# Tuning a minibinder against an OCRE domain-containing protein

The target is an OCRE domain-containing protein from Prymnesiophyceae.

Target sequence: MPAERCFCAAARPPAQRCIDTIYAALVDAKEAAAVATPSETFEPSLDADGKILLELGEKGQYGLEALPDGRVLLFSPLIGPRYYDWDAENEWFYDKADGHLLVELLVRELMHITSVCVNL

Starting binder sequence: SEEEEIDEFINALLKNLVEAFSLAYDDGDDEAERKYFDLLMKLQKMKREELRKFVKENMKEYEKLFIELEKIIEEKRAKQ

Structure prediction before any mutation:
């Protein structure tokens, strides 16, 4: 009898899944950052509250967190705080003010600031 | 080796794409920024072996692109 692995992952709110996905991509990107800009800081971490902090040294820091109301809050050193809403139909987070997607904005800014292509 | 040569070209091409993207971003050239960004994301999503095959199959196109990117970068840097 093959032992069956337990698939007890509870369904998580979309915002928490988004945070988890972004964090995993940032951890993967740290290896690429070490090659592309070896002397520069690219240090992602996840705190006890589940917030992402990405330290970039002199270039500042990014923060991302899932909010209780289901939004994602991005704190960018370039554009400050931005709120993203869940689009259940398309399954992405977007900014109601301009329609831009969280993932595209984050990848664009990080590519500009750090020259690292985060795979999201 | 042939893999080392293709990897050196790929790395140089990606470096030039990132720099051209950054220049377009700074200049507010939305069309160029989108074009370079979309290509970077397409290439980044490929595993290295897949990327080697893709670039080799389209080598003339990417050599031409590499040269065009170097010209753009040189011209923009000369304005600084």
């Amino acid at each position: 009898m093959p032992a069956e692995r337990c698939f007890c992952a509870a369904a998580r709110p979309p915002a928490q899944r988004c945070i988890d996905t972004i964090y995993a991509a940032l951890v993967d990107a740290k290896e690429a950052a070490a090659v592309a800009t070896p002397s520069e800081t690219f240090e992602p971490s996840l705190d006890a509250d589940g917030k992402i902090l990405l330290e970039l040294g002199e270039k500042g820091q990014y923060g991302l967190e899932a909010l209780p109301d289901g939004r994602v809050l991005l704190f960018s050193p370039l554009i400050g705080p931005r709120y993203y809403d869940w689009d259940a139909e398309n399954e992405w987070f977007y900014d109601k003010a301009d329609g831009h997607l969280l993932v595209e904005l984050l990848v664009r800014e990080l590519m500009h600031i750090t020259s690292v292509c985060v795979n999201l | 080796s042939e893999e080392e040569e293709i990897d050196e070209f790929i790395n140089a091409l990606l470096k030039n794409l990132v720099e051209a993207f950054s220049l377009a971003y700074d200049d507010g050239d939305d069309e160029a920024e989108r074009k370079y960004f979309d290509l970077l994301m397409k290439l980044q999503k490929m595993k290295r072996e897949e990327l080697r095959k893709f670039v080799k199959e389209n080598m003339k196109e990417y050599e031409k692109l590499f040269i065009e990117l170097e010209k753009i970068i040189e011209e923009k840097r000369a304005k600084q």

Every structure here was predicted, and every effect on binding was estimated from those models rather than measured.

1. The first variant carried D26->E, which lengthened an acidic side chain in the binder's first helix. The starting design could not be placed reliably on the target, so D26 had no known partner. The mutation was predicted to leave binding about the same. The variant's position was just as uncertain, and the starting sequence remained the working design.

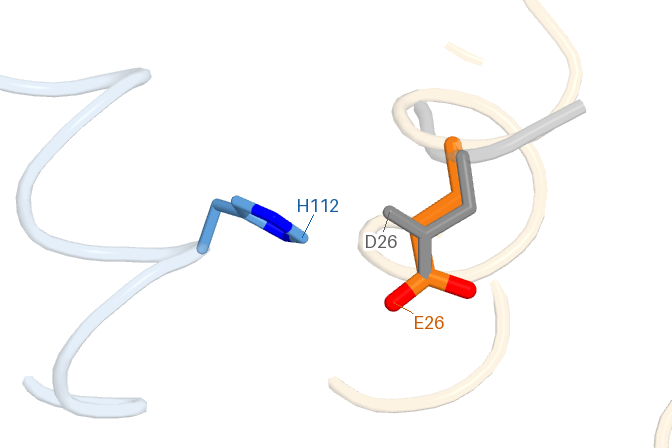
D26->E shown with target H112, with the old side chain in gray, the new one in orange and target residues in blue. The close-ups each come from a single predicted structure, whose polar contacts are dashed; only those that persist from model to model count as bonds in the text.

2. Y25->N + R34->K replaced an aromatic ring in helix 1 with a small amide and exchanged one positive side chain for another in helix 2. Neither original residue had established contacts. The calculation disfavored the pair, and with no dependable binding mode to inspect, the reason stayed unclear.

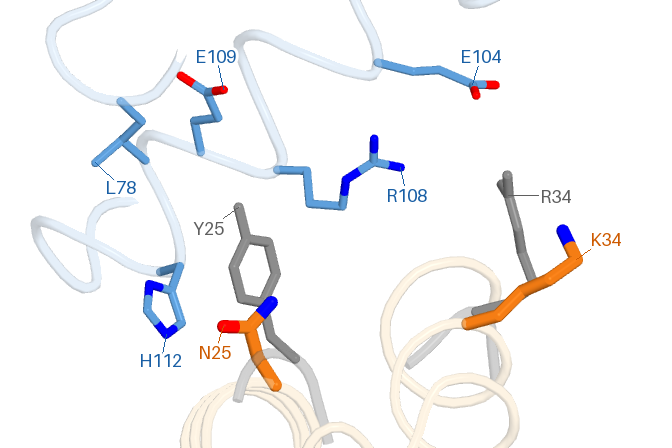
Y25->N + R34->K shown with target L78, R108, E109 and H112.

3. Y25->V + F37->W + L40->M + Q44->R removed the same ring and put a larger ring, a flexible hydrophobic chain and a positive charge along helix 2. What the old residues touched was again unknown. This set was predicted to weaken binding. The model still did not settle on an interface, and no single mutation could be blamed.

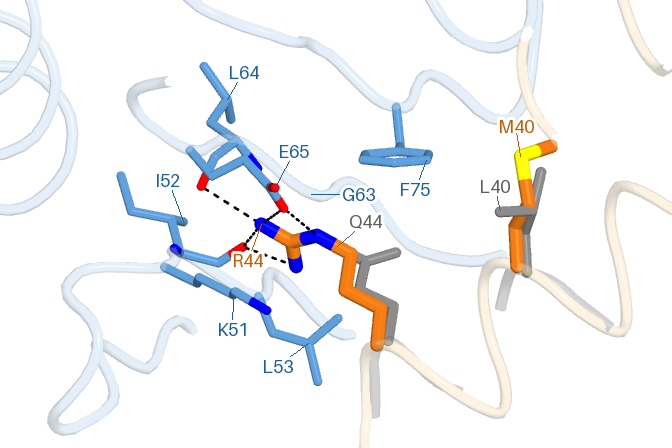
Q44->R and L40->M shown with target K51, I52, L53 and F75, with the old binder overlaid on the new pose.

4. F21->K + S22->Y + Y25->H + F37->E turned two phenylalanines, neither with a known partner, into charged residues and reworked the nearby part of helix 1. Affinity was expected to fall. The placement remained uncertain, although giving up two large nonpolar rings may have left less surface suited to burial against the target.

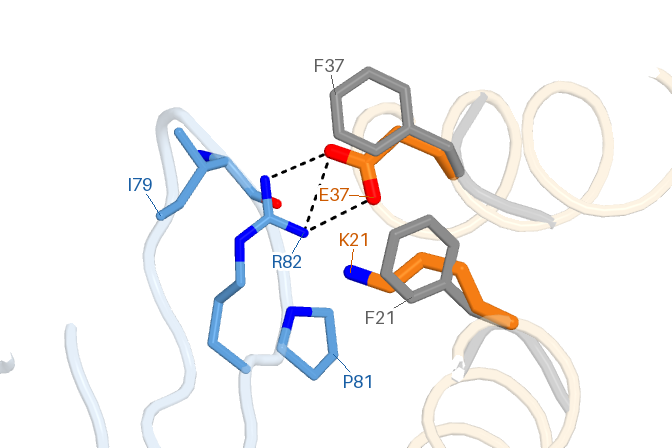
F21->K and F37->E shown with target I79, P81 and R82, with the old binder overlaid on the new pose.

5. S22->Y + Y25->F + R34->H + Q44->N added a ring at 22, removed the hydroxyl at 25, and shortened two polar side chains in helix 2. None of these positions had assigned contacts. Together the mutations were predicted to destabilize the complex, and no trustworthy interface emerged to explain why.

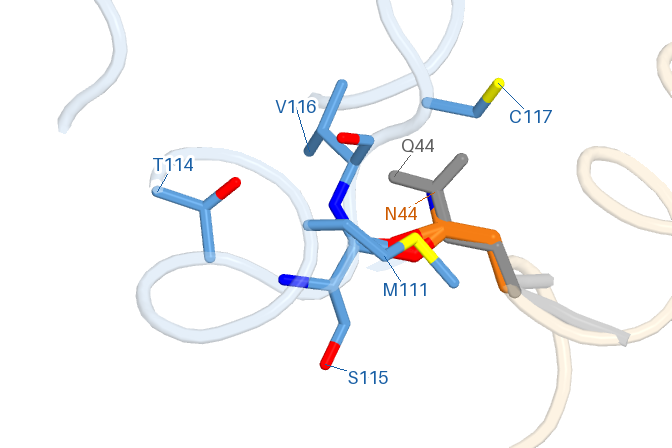
Q44->N shown with target M111, S115 and C117, with the old binder overlaid on the new pose.

6. Y25->R, on its own, swapped the helix 1 tyrosine, whose partners were still unknown, for a long cationic side chain. It was predicted to diminish binding. The model offered no reliable contacts, but this single change suggested that tyrosine suited the position better than arginine, at least in the starting sequence.

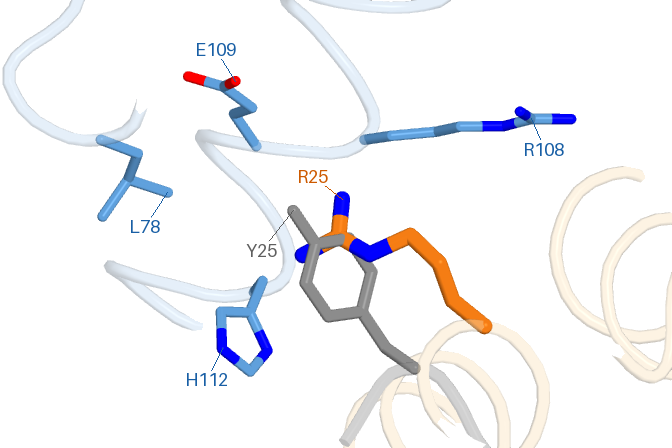
Y25->R shown with target L78, R108, E109 and H112.

7. V18->I + F21->Y + R34->V + F37->R slightly enlarged two helix 1 residues, while helix 2 lost an arginine at 34 and gained one at 37. The old side chains had no defined contacts. The variant was disfavored by the calculation. Its location on the target was doubtful too, so the four effects could not be separated.

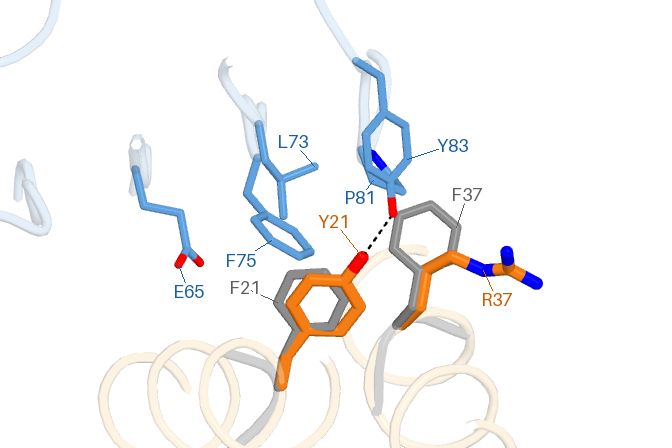
F21->Y and F37->R shown with target E65, F75, P81 and Y83, with the old binder overlaid on the new pose.

8. F21->Q + L40->V made a helix 1 ring into a polar amide and trimmed a helix 2 leucine, both without known target neighbors. The combination was expected to reduce affinity. There was still no credible docking arrangement to read, and the working design stayed as it had begun.

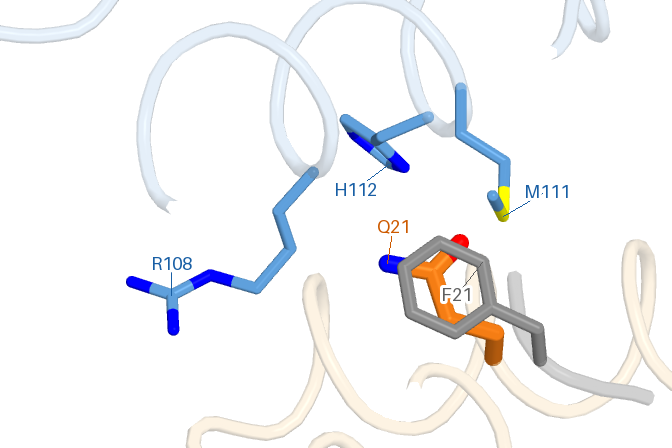
F21->Q shown with target R108, M111 and H112.

9. V18->I + L40->A added one carbon in helix 1 and cut the helix 2 leucine down to a methyl group. Neither old residue had an identifiable partner. The pair was predicted to strengthen binding greatly and became the working design. A well-defined complex now appeared, with binder I18 resting against target M111 and S115, and binder A40 just grazing M111. A plausible reading is that isoleucine filled space beside the methionine while alanine made room for the helices to approach. Neither mutation was tested alone, and V18->I had also been in the disfavored variant 7, so the credit belongs to the pair.

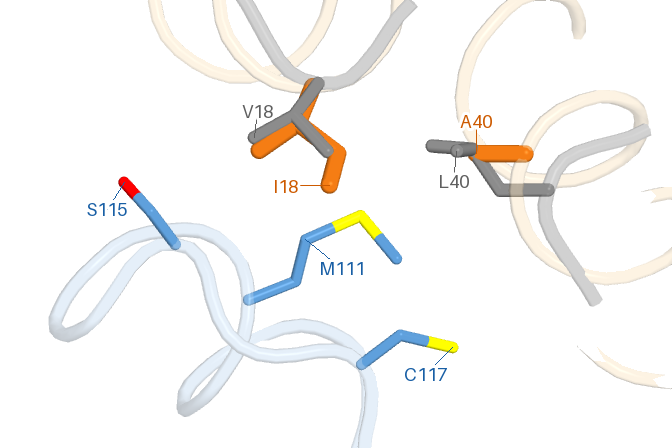
V18->I + L40->A shown with target M111, S115 and C117.

10. F21->I replaced a helix 1 ring that lay against target R108, M111 and H112 with a smaller, branched side chain. The calculation strongly disfavored it, and the well-defined binding mode disappeared. Isoleucine is hydrophobic too, so greasiness alone was evidently insufficient. A broad, flat ring probably covers this patch better, since it can meet a methionine, an arginine and a histidine at once.

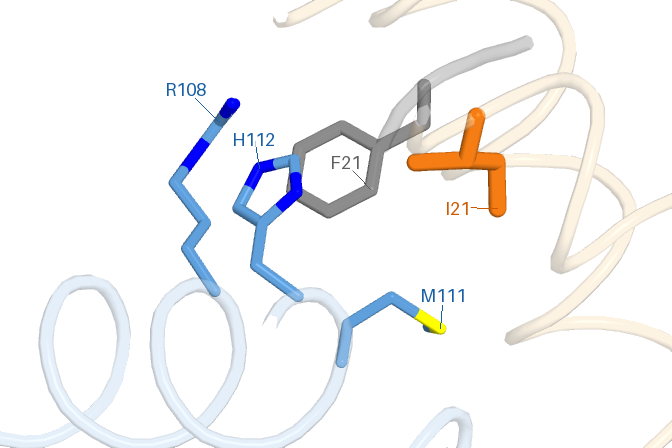
F21->I shown with target R108, M111 and H112.

11. F21->Q + F37->V changed that ring again, along with the helix 2 phenylalanine that sat against target V107, R108 and M111. A large loss of affinity was expected. The binder could no longer be positioned with confidence. Both rings had bordered M111, so the variant likely stripped away much of its nonpolar cover. Because changing F21 alone had already been so costly, this result did not establish how much F37 mattered.

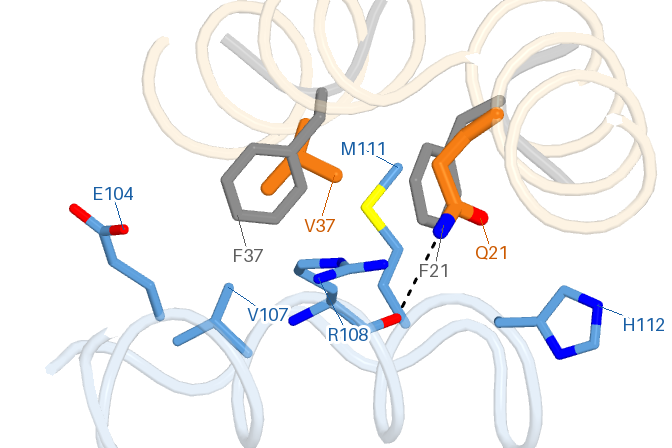
F21->Q + F37->V shown with target V107, R108, M111 and H112.

12. I18->P + E33->Q + F37->A + M41->F altered four interface residues. Binder I18 had touched target M111 and S115, and binder E33 had formed a salt bridge with target R108. In helix 2, F37 had contacted target V107, R108 and M111, and M41 had contacted V107, M111 and C117. The set was predicted to destabilize the complex severely, and no reliable pose survived. Several causes were plausible: proline disrupts helices, glutamine lacks the charge for a salt bridge, alanine leaves a gap where a ring was, and phenylalanine may not fit a methionine's space.

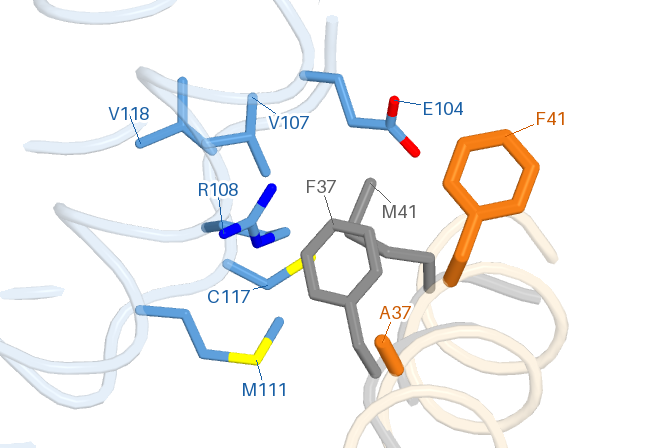
M41->F and F37->A shown with target V107, R108, M111 and C117, with the variant overlaid on the earlier design's pose.

13. D26->S + M41->A shortened two side chains. Binder D26 had hydrogen-bonded to target H112, while M41 had reached across target V107, M111 and C117. Binding was predicted to weaken. The complex stayed recognizable, but S26 only brushed H112 and A41 kept just a faint contact with C117. Binder Q44 picked up a hydrogen bond to the backbone of target C117, which apparently did not make up for the lost reach at the two mutated positions.

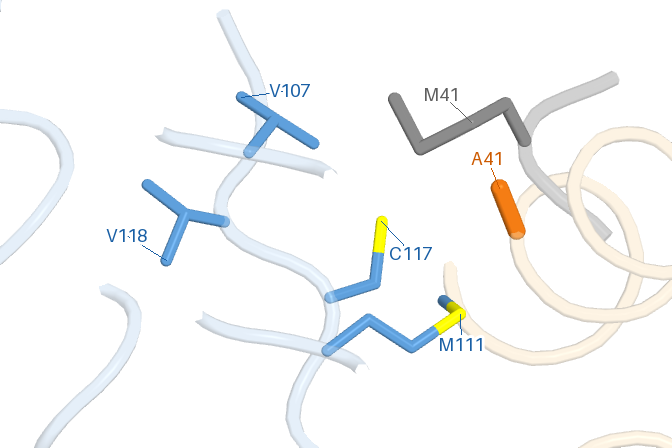
M41->A shown with target V107, M111, C117 and V118.

14. I18->M + Q44->V exchanged the isoleucine beside target M111 and S115 for an unbranched chain, and the helix 2 glutamine beside target C117 for a small hydrophobic one. These mutations were predicted to diminish binding. M18 kept the M111 contact but lost S115. V44 touched both C117 and N119, and binder K45 gained a hydrogen bond to the backbone of target L120, so new contacts did not guarantee a better prediction. Methionine may fit less snugly than isoleucine, or valine may suit the partly polar target tail poorly.

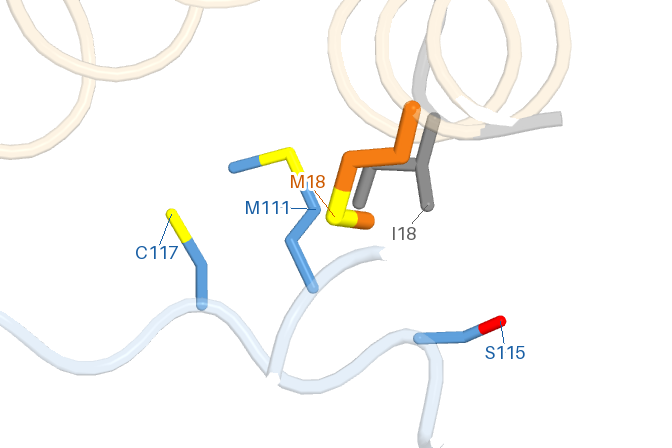
I18->M shown with target M111, S115 and C117.

15. I18->H + D26->E + K45->R + I67->E touched all three binder helices. I18 had sat against target M111 and S115, D26 had hydrogen-bonded to H112, and K45 had leaned on N119. I67, in helix 3, had no consistent target contact. The variant was expected to reduce affinity sharply, and its placement became uncertain. A polar ring beside M111 was one likely problem. A charge at 67 could also have disturbed the binder's own helical packing, but the effects were not isolated.

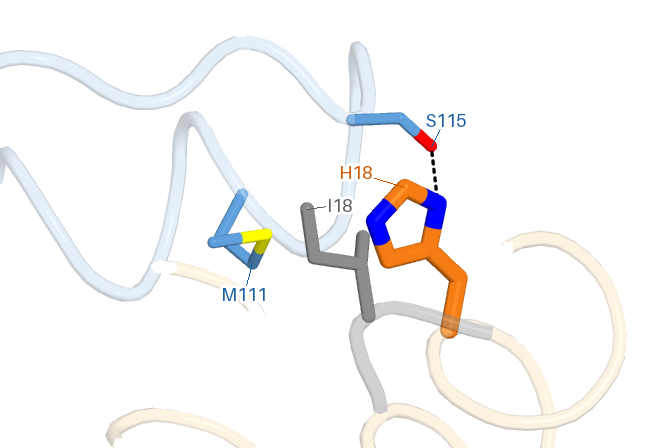
I18->H shown with target M111 and S115.

16. Q44->N shortened the amide next to target C117 by one carbon. This single mutation was predicted to stabilize the complex and was carried into the working design. N44 still contacted C117, binder A40 settled more fully against target M111, and binder M41 lost its contact with C117. The shorter side chain may have let helix 2 sit more comfortably, though these small shifts did not clearly explain the gain. The same mutation had been part of the disfavored variant 5, with other changes and before an interface had formed.

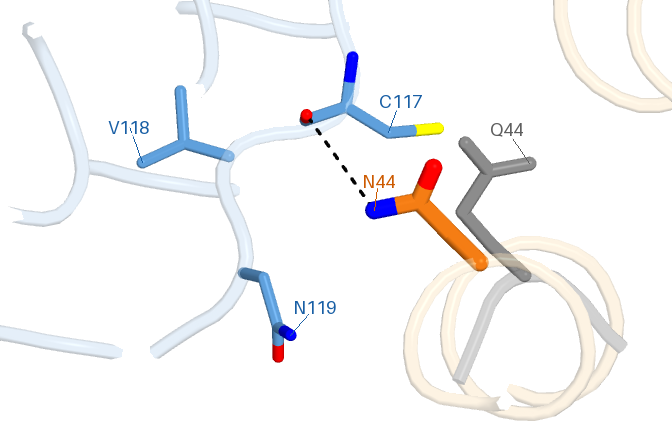
Q44->N shown with target C117, V118 and N119.

17. E3->I + D26->E + L51->A + K64->E combined one interface mutation with three elsewhere. Binder D26 had hydrogen-bonded to target H112, whereas E3 in helix 1 and L51 and K64 in helix 3 had no persistent target contacts. The calculation favored the set, and all four mutations were kept. E26 lay against H112 without the hydrogen bond, M41 regained target C117, and A40 no longer nestled against M111. The other three new residues still made no steady contact. The contacts did not account for the gain, and D26->E could not be singled out, having made no predicted difference alone in the starting design.

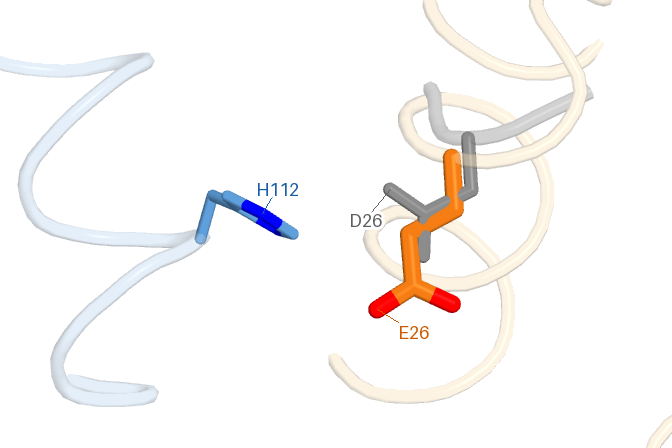
D26->E shown with target H112.

Variant 17 was the best design overall, with a confidently modelled interface and much stronger predicted binding than the start. It carried E3->I + V18->I + D26->E + L40->A + Q44->N + L51->A + K64->E.

Final binder sequence: SEIEEIDEFINALLKNLIEAFSLAYEDGDDEAERKYFDLAMKLNKMKREEARKFVKENMKEYEELFIELEKIIEEKRAKQ

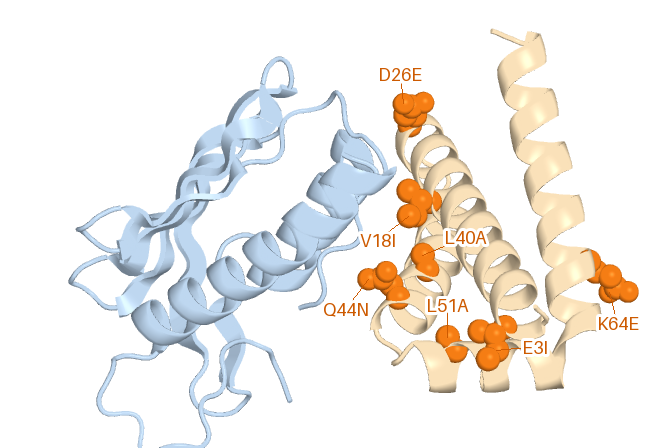
The final complex, with the target in pale blue, the binder in pale orange and side chains that differ from the start as orange spheres.

The predictions favor a binder that uses two helices to cover the target's helical patch of V107, R108, M111 and H112, along with the tail from S115 to L120. Target M111 is the center, surrounded by hydrophobic binder residues I18, F21, F37 and M41. The clearest preference is for phenylalanine at 21, where even isoleucine caused a large predicted loss. Evidence from combined mutations also supports a branched isoleucine at 18 paired with a small alanine at 40, a ring at 37 and a long, flexible methionine at 41.

Around that core, the models favor polar partners. Binder E33 supplies a negative charge for target R108. Target H112 takes a hydrogen bond from binder S22 and is flanked by Y25 and E26. At the tail, the short amide of binder N44, preferred over glutamine, touches target C117 and hydrogen-bonds to N119, while binder K45 bonds to the backbone of L120.

The calculations argue against replacing the ring at 21. More tentatively, they disfavor proline or histidine at 18, and shrinking 37 or 41 or otherwise thinning the nonpolar cover over target M111.